Biochemist: The target is the nucleoside-triphosphatase THEP1 from Alphaproteobacteria: MDIRYVCSEDERRTDAVLAAVAERAAQQGIALAGTVQPVDPDVPPEKCHIVLALLPDGERRDISYPLQPGHEGCRLNPGALEEAVVVVQRRLPGAQALVVNKFGKQEAAGRGLVHAIGEACARGIPVLIGVSPALLDAFLDFADGRAERLPAEEAPIFDWLRTGCAASAA

The starting binder is a 68-residue miniprotein: QQLRERDRDRFYREFMKRFREDFDNFFFNRNGKGNKPAKHRRPRPLAFIIRRFEEYRKRQRELDYRDR

The two are predicted to dock like this:
């Protein structure tokens, strides 16, 4: 079982690194399933939008509710997330690795991508997960000490991913 | 050939339905009816999920073997 996570105090760095790893994997013909959060440096983060790019093709899904007066912070739409999860699960049998952009509140509550993570682990393919600092303790409890941390750096993450995908294919 | 693929799809969907219900009851008590097990004596959520998918894959291999 090969499960690794990335946790940076700057969550945008985690998002950017996972997206860069996924892009490089696609350029080298590695079949991924899962999610990344696209990073657009020209778009200010003034509105709360939770956009997932579904791997491998990059189809985008906005999984947030519109902001409402009086609300603070991002409001994830659980139904929209579950629609994305169905796509991830359908693509998982053909994937060489799973990327999960964020172990978030839905995953900590036993929803979202937790079953995709477990299915990928049971198949013995590499699993790469972004974890926000606020949910690190919940993630480590979920994973029961099975997950190892990687630095928030593209090169070491991609080297691990490529090596793990080659070993699983053998 | 095509019938075996439809049987596998049905088996996966039935497995996932029962598994999601069992997982939700065991860890999160979403139906409000189950007793919550003591934390340190039960598998953690990831280990529970992995075990259930290993069981699923084992059954899938057994079905493939019987079709020979």
């Amino acid at each position: 079982m090969d499960i690794r996570y990335v946790c940076s105090e700057d969550e945008r760095r985690t998002d950017a690194v996972l997206a860069a790893v996924a892009e490089r994997a696609a350029q080298q013909g590695i079949a991924l399933a899962g999610t990344v959060q696209p990073v657009d440096p020209d778009v200010p983060p003034e509105k709360c939008h939770i956009v997932l790019a579904l791997l491998p093709d990059g189809e985008r899904r906005d999984i947030s509710y519109p902001l409402q007066p009086g609300h603070e912070g991002c409001r994830l739409n659980p139904g929209a997330l579950e629609e994305a999860v169905v796509v991830v699960q359908r693509r998982l049998p053909g994937a060489q690795a799973l990327v999960v952009n964020k172990f978030g509140k839905q995953e900590a509550a036993g929803r979202g991508l937790v079953h995709a993570i477990g299915e990928a682990c049971a198949r013995g393919i590499p699993v790469l997960i972004g974890v926000s600092p606020a949910l690190l303790d919940a993630f480590l409890d979920f994973a029961d000490g099975r997950a190892e941390r990687l630095p928030a750096e593209e090169a070491p993450i991609f080297d691990w991913l490529r090596t793990g995908c080659a070993a699983s294919a053998a | 050939q095509q019938l075996r693929e439809r049987d596998r799809d049905r088996f996966y969907r039935e497995f996932m339905k029962r598994f999601r219900e069992d997982f939700d009851n065991f860890f999160f008590n979403r139906n409000g009816k189950g007793n919550k097990p003591a934390k340190h004596r039960r598998p953690r959520p990831l280990a529970f999920i992995i075990r259930r998918f290993e069981e699923y894959r084992k059954r899938q291999r057994e079905l493939d073997y019987r079709d020979r």

Where do they meet?

Structural biologist: Two binder helices cover the target's helical stretch from A109 to R123 and its neighbouring D141 to D144 segment. Every structure and outcome here is computed, not measured in the lab.

Biochemist: Might the F19D+A47I+I50S variant be expected to bind more poorly than the start?

Structural biologist: No; binding should be similar. The binder shifts, and D19 hydrogen-bonds to target H115 where F19 rested against it. I47 only grazes the target, and S50 gives up I50's close fit against target M1, G118, C121 and A122. Binder R20 and F23 lose contacts, while R8 gains a salt bridge to target E119, so gains may offset losses. The start remains the running best.

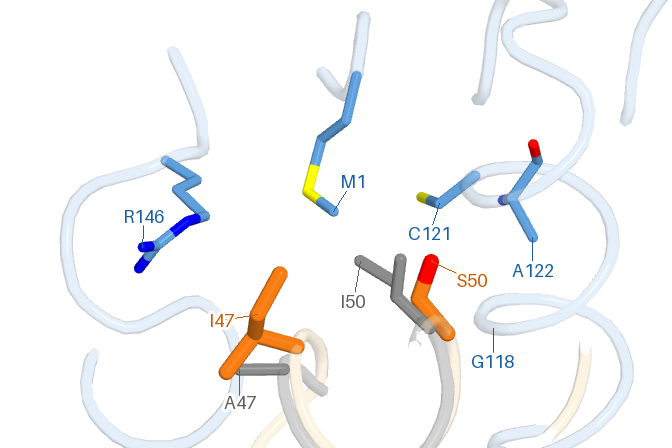
I50S and A47I near target M1, G118, C121, A122 and R146, with old side chains gray, new ones orange and target residues blue. Throughout, dashed lines are the polar contacts of just the one model drawn; the discussion ignores those that don't recur across predictions.

Biochemist: If D24Q were made, would predicted binding suffer?

Structural biologist: No, it would actually improve. D24 hardly reaches target G110, whereas Q24 hydrogen-bonds to the backbone of A109 and G110. Glutamine is longer and can donate hydrogen bonds, which probably outweighs binder R30 losing its contacts with target A109 and R111. This becomes the running best.

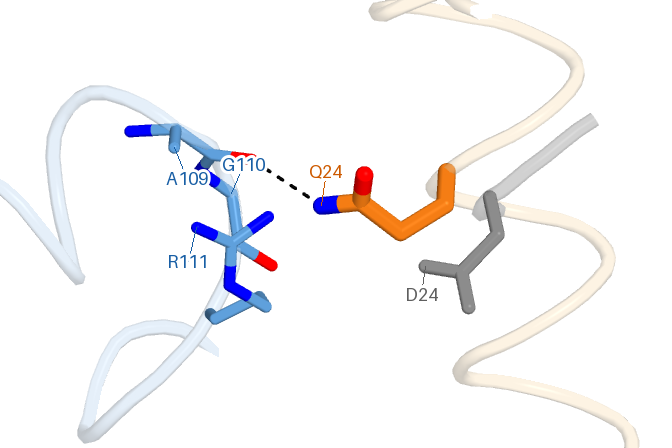
D24Q beside target A109, G110 and R111.

Biochemist: Does R44A reduce the modelled affinity?

Structural biologist: No, it seems to increase, so A44 stays. Both side chains lie against target D144, and binder L46 gains contact with target R146. Removing a long, flexible side chain may let this binder loop settle more easily.

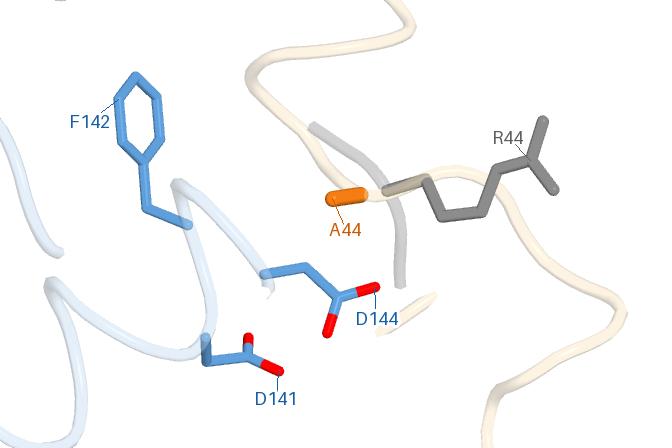
R44A with target D141, F142 and D144.

Biochemist: Tell me plainly whether F23R is predicted to help or harm binding.

Structural biologist: It harms it greatly. F23 sits against target G110 and H115, but the arginine variant cannot be placed reliably on the target. A charge is probably costly where a nonpolar ring was sheltered. F23 stays.

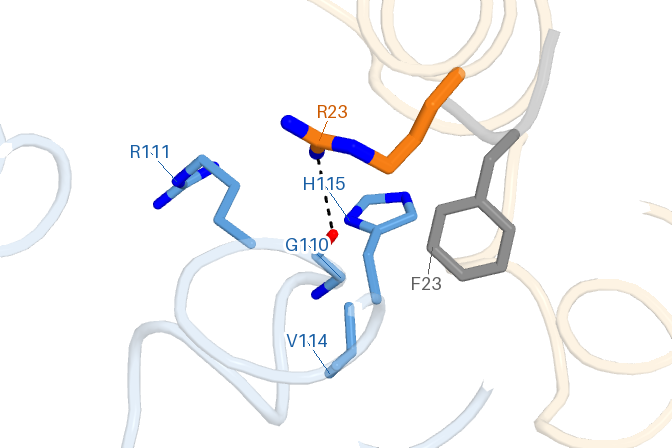
F23R near target G110, R111, V114 and H115.

Biochemist: Does E54F show enhanced predicted affinity over the running best?

Structural biologist: No, comparable. Glutamate and phenylalanine both lean on target A122, and the ring finds no further partner. We keep E54.

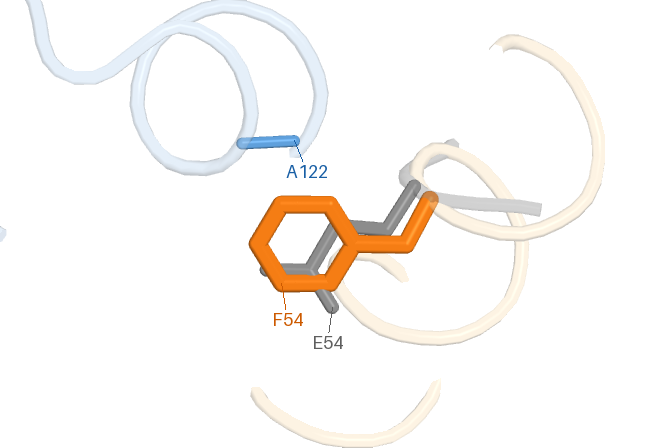
E54F next to target A122.

Biochemist: Is binding expected to be better with R30K?

Structural biologist: No, about the same. R30 by now forms a salt bridge with target D141, while K30 makes no lasting contact. That bridge apparently contributes little, though R30 remains.

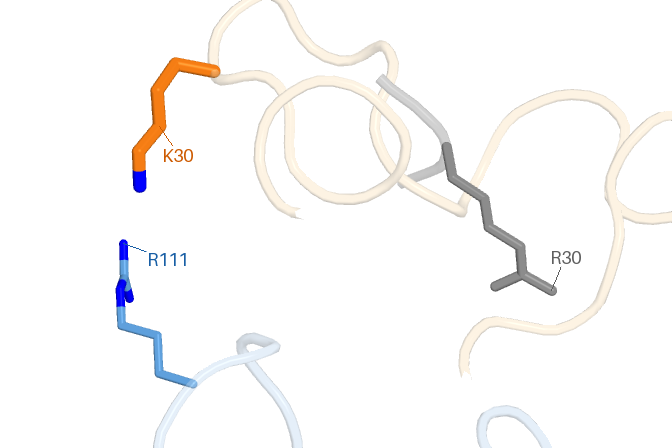
R30K near target R111, with the old binder overlaid on the new pose.

Biochemist: Might F27L+I49L+Q60M be expected to bind more poorly?

Structural biologist: No; it should bind better. L27 only brushes target A109 and G110, which F27 covered. L49 keeps target V114, H115 and F142 but leaves G118, and position 60 has no stable contact either way. Binder F23 trades target H115 for V114. The nonpolar side chains may fit together better, but no single replacement can take the credit. All three carry forward.

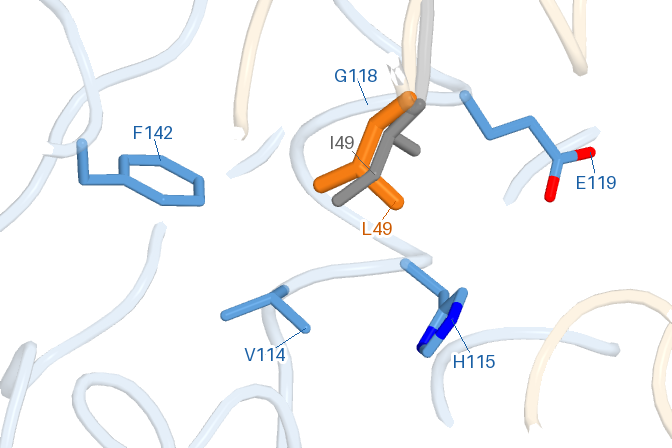
I49L among target V114, H115, G118, E119 and F142.

Biochemist: If F23H were made, would modelled binding suffer?

Structural biologist: Yes, severely. H23 still meets target G110 and even hydrogen-bonds to H115, but it loses V114. Binder M16 also leaves target H115, Q24 loses its bond to A109, and R30 its salt bridge. Together with the arginine result, this suggests the position needs a nonpolar side chain, so we keep F23.

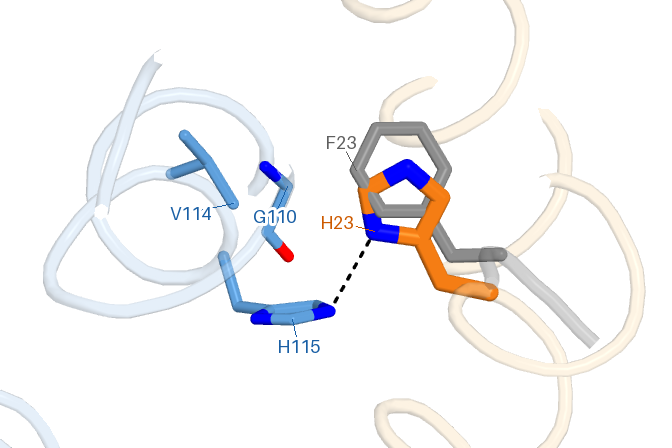
F23H with target G110, V114 and H115.

Biochemist: Does F19L reduce the predicted affinity?

Structural biologist: No, it seems to increase. Leucine rests against target H115 as phenylalanine did, and binder L46 gains contact with target C121. The smaller side chain may let the helices seat more snugly. L19 joins the running best.

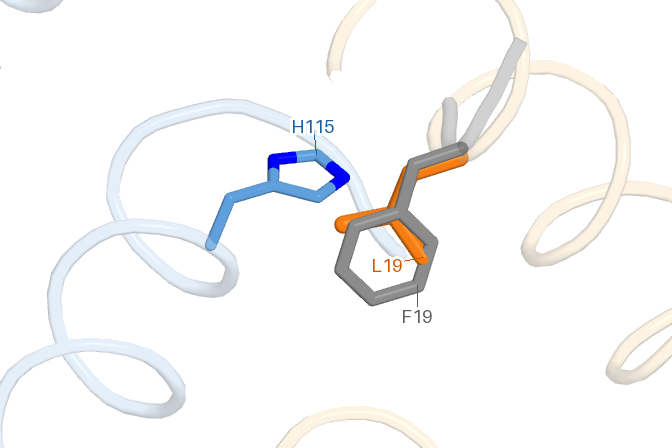
F19L beside target H115.

Biochemist: Plainly, should F26H help or harm binding?

Structural biologist: Neither, really. Neither ring engages the target consistently, which probably explains why histidine is tolerated here, unlike at position 23. F26 stays.

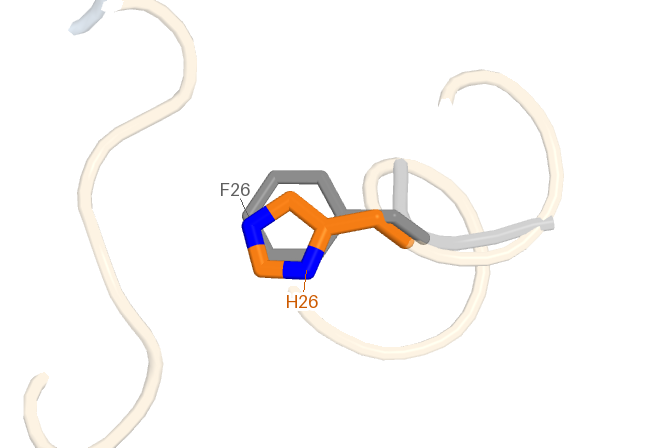
F26H, with no target residue near enough to draw.

Biochemist: Does Y56F show enhanced computed affinity?

Structural biologist: No, comparable. Position 56 has no lasting target contact, with or without the hydroxyl. Binder Y12 slips off target Q89 at no evident cost. We retain Y56.

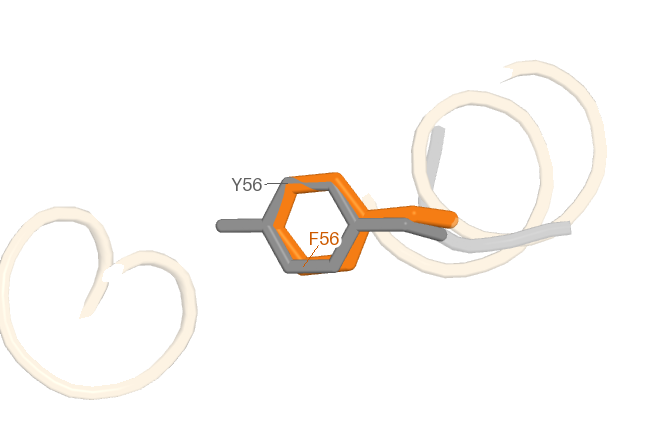
Y56F, with no target residue within drawing range.

Biochemist: Is the binder predicted to bind better with L27M?

Structural biologist: No, about the same. Methionine sits more firmly on target G110, and binder R20 gains a hydrogen bond to target Q89, but Q24 loses its bond to A109. These changes may cancel, and L27 stays.

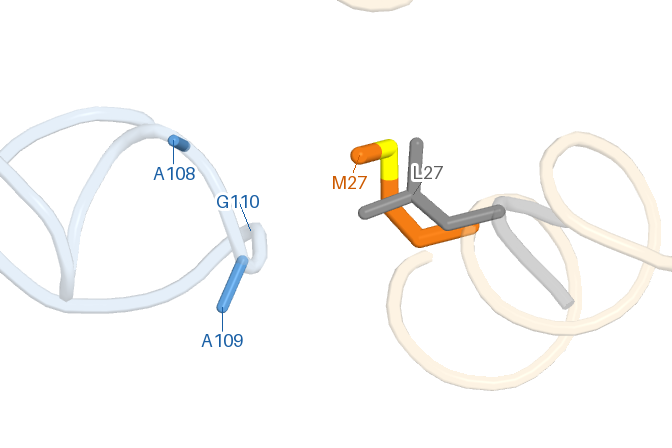
L27M near target A108, A109 and G110.

Biochemist: Might Y12K+R30D+P45W be expected to bind more poorly?

Structural biologist: Yes, much poorer binding is expected. K12 lacks Y12's hydrogen bond to target E119 and only skims Q89 and P93. D30 loses the salt bridge to target D141. Bulky W45 keeps target F142 and reaches A108, while binder L49 loses F142 and A44 loses D144. The lost bridge alone seems an unlikely cause, given R30K, but the three effects cannot be separated. None is kept.

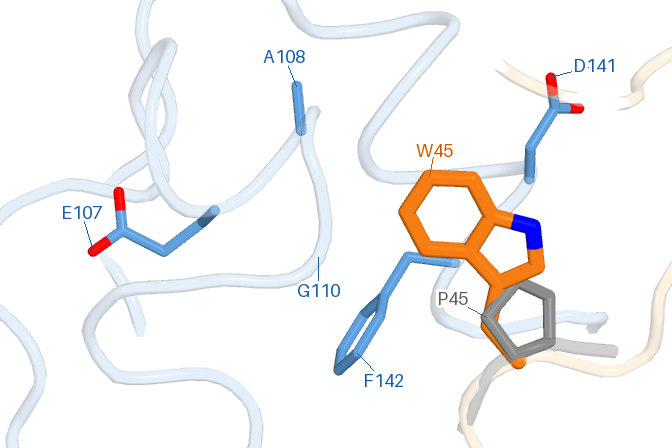
P45W among target E107, A108, G110, D141 and F142.

Biochemist: If K39R were made, would predicted binding suffer?

Structural biologist: No, it would hold steady. This loop position keeps its positive charge and has no regular target partner either way. K39 remains.

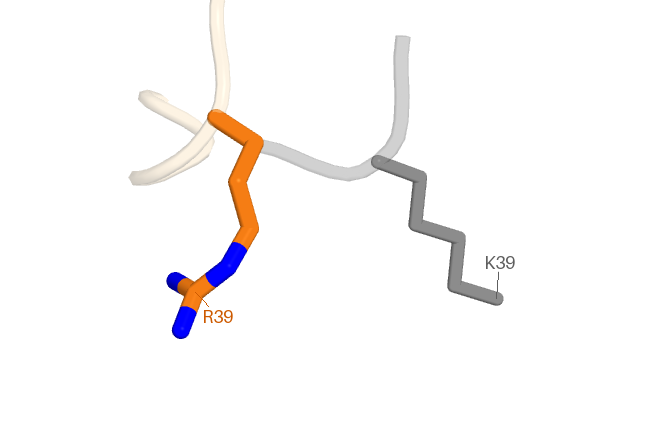
K39R with the old binder overlaid on the new pose and no target residue close enough to show.

Biochemist: Does N31K reduce the expected affinity?

Structural biologist: No, it seems steady. Neither side chain holds on to the target, so the added charge has no apparent partner. Binder Y12 again leaves target Q89. We keep N31.

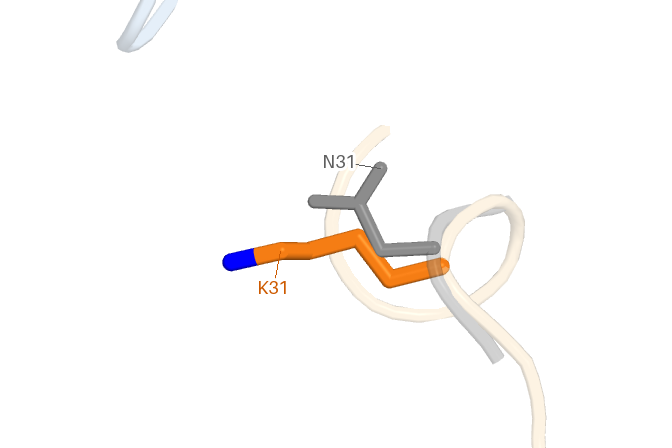
N31K, with no target residue near enough to appear.

Biochemist: Tell me whether L46M is predicted to help or harm binding.

Structural biologist: Neither, really. Methionine exchanges target C121 for I3 while keeping F142, A143 and the backbone-to-backbone hydrogen bond with F142. This nonpolar patch seems to accept either side chain, and L46 stays.

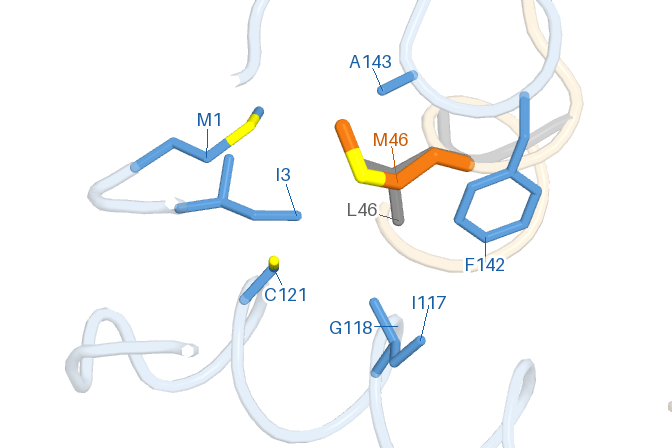
L46M among target M1, I3, I117, G118, C121, F142 and A143.

Biochemist: Does A44P show enhanced modelled affinity over the running best?

Structural biologist: No, comparable. Proline lies against target D144 just as alanine does, so a compact residue seems sufficient and stiffening the loop adds nothing evident. A44 remains.

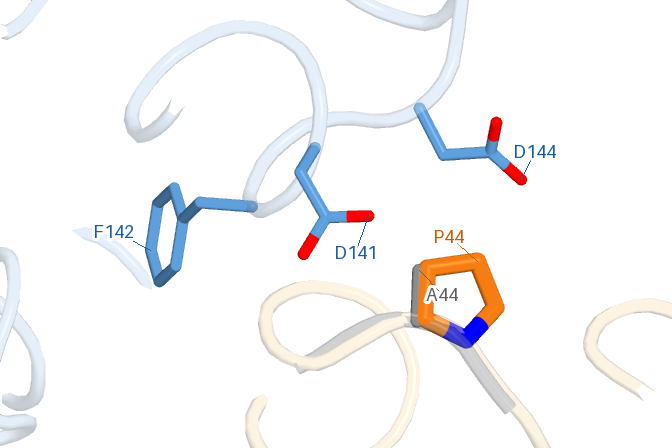
A44P beside target D141, F142 and D144.

Biochemist: Is binding predicted to be better with Q24D+L49R+I50W?

Structural biologist: No, far worse, and no trustworthy binding arrangement emerges. Aspartate removes the amide that bonds to the target's A109 and G110 backbone. Arginine brings charge where L49 meets target V114, H115 and F142, and tryptophan may crowd I50's place against target M1, C121 and A122. The start tolerated D24, so I suspect the other two, without being able to separate them. The running best is unchanged.

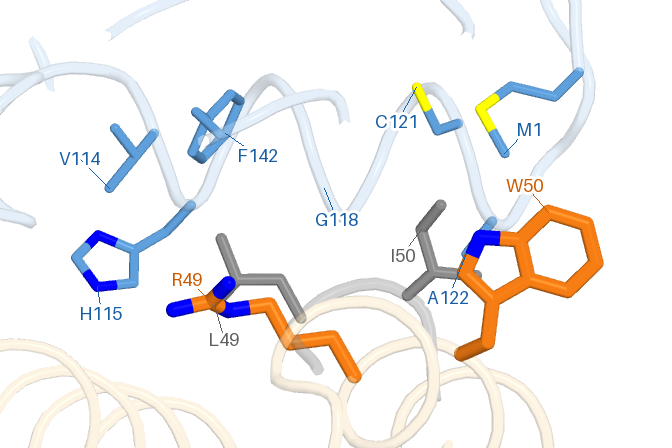
I50W and L49R near target M1, V114, H115, G118, C121, A122 and F142, with the variant overlaid on the earlier design's pose.

Biochemist: Which design is best overall?

Structural biologist: The one carrying F19L+D24Q+F27L+R44A+I49L+Q60M, which has a confidently modelled interface and is predicted to bind far better than the start: QQLRERDRDRFYREFMKRLREDFQNFLFNRNGKGNKPAKHRRPAPLAFLIRRFEEYRKRMRELDYRDR

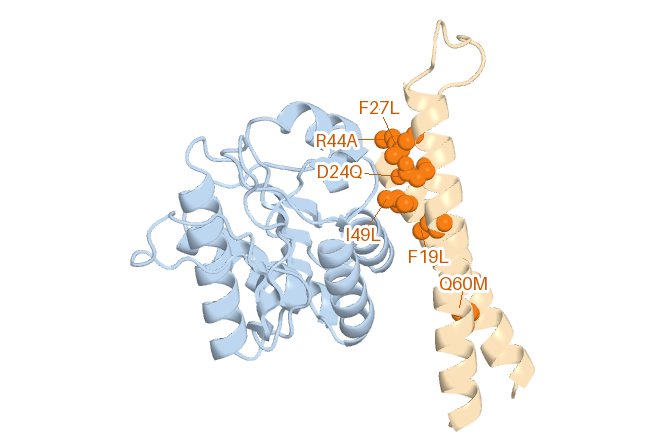
The final complex, with the target pale blue, the binder pale orange and side chains that differ from the start as orange spheres.

Biochemist: So what does this target want from a binder?

Structural biologist: The predictions favor a largely nonpolar face with well-placed hydrogen bonds. On the binder's first helix, that means phenylalanine at 23 against target G110 and V114, leucine rather than phenylalanine at 19 against H115, and glutamine at 24 for the A109 and G110 backbone. Binder M16 and R20 also flank target H115, and Y12 bonds to E119.

In the loop, they favor a compact residue at 44. On the second helix, P45, leucine or methionine at 46, and L49 surround target F142, while I50 covers target C121 and A122 and F53 covers H115 to E119.

The replacements tried at binder positions 26, 31, 39, 54 and 56 make little predicted difference, and R30's salt bridge looks dispensable. The clearest thing to avoid is a polar or charged side chain at 23. Charge at 49, great bulk at 45 or 50, and losing Y12 are also suspect, though that evidence comes only from combined replacements.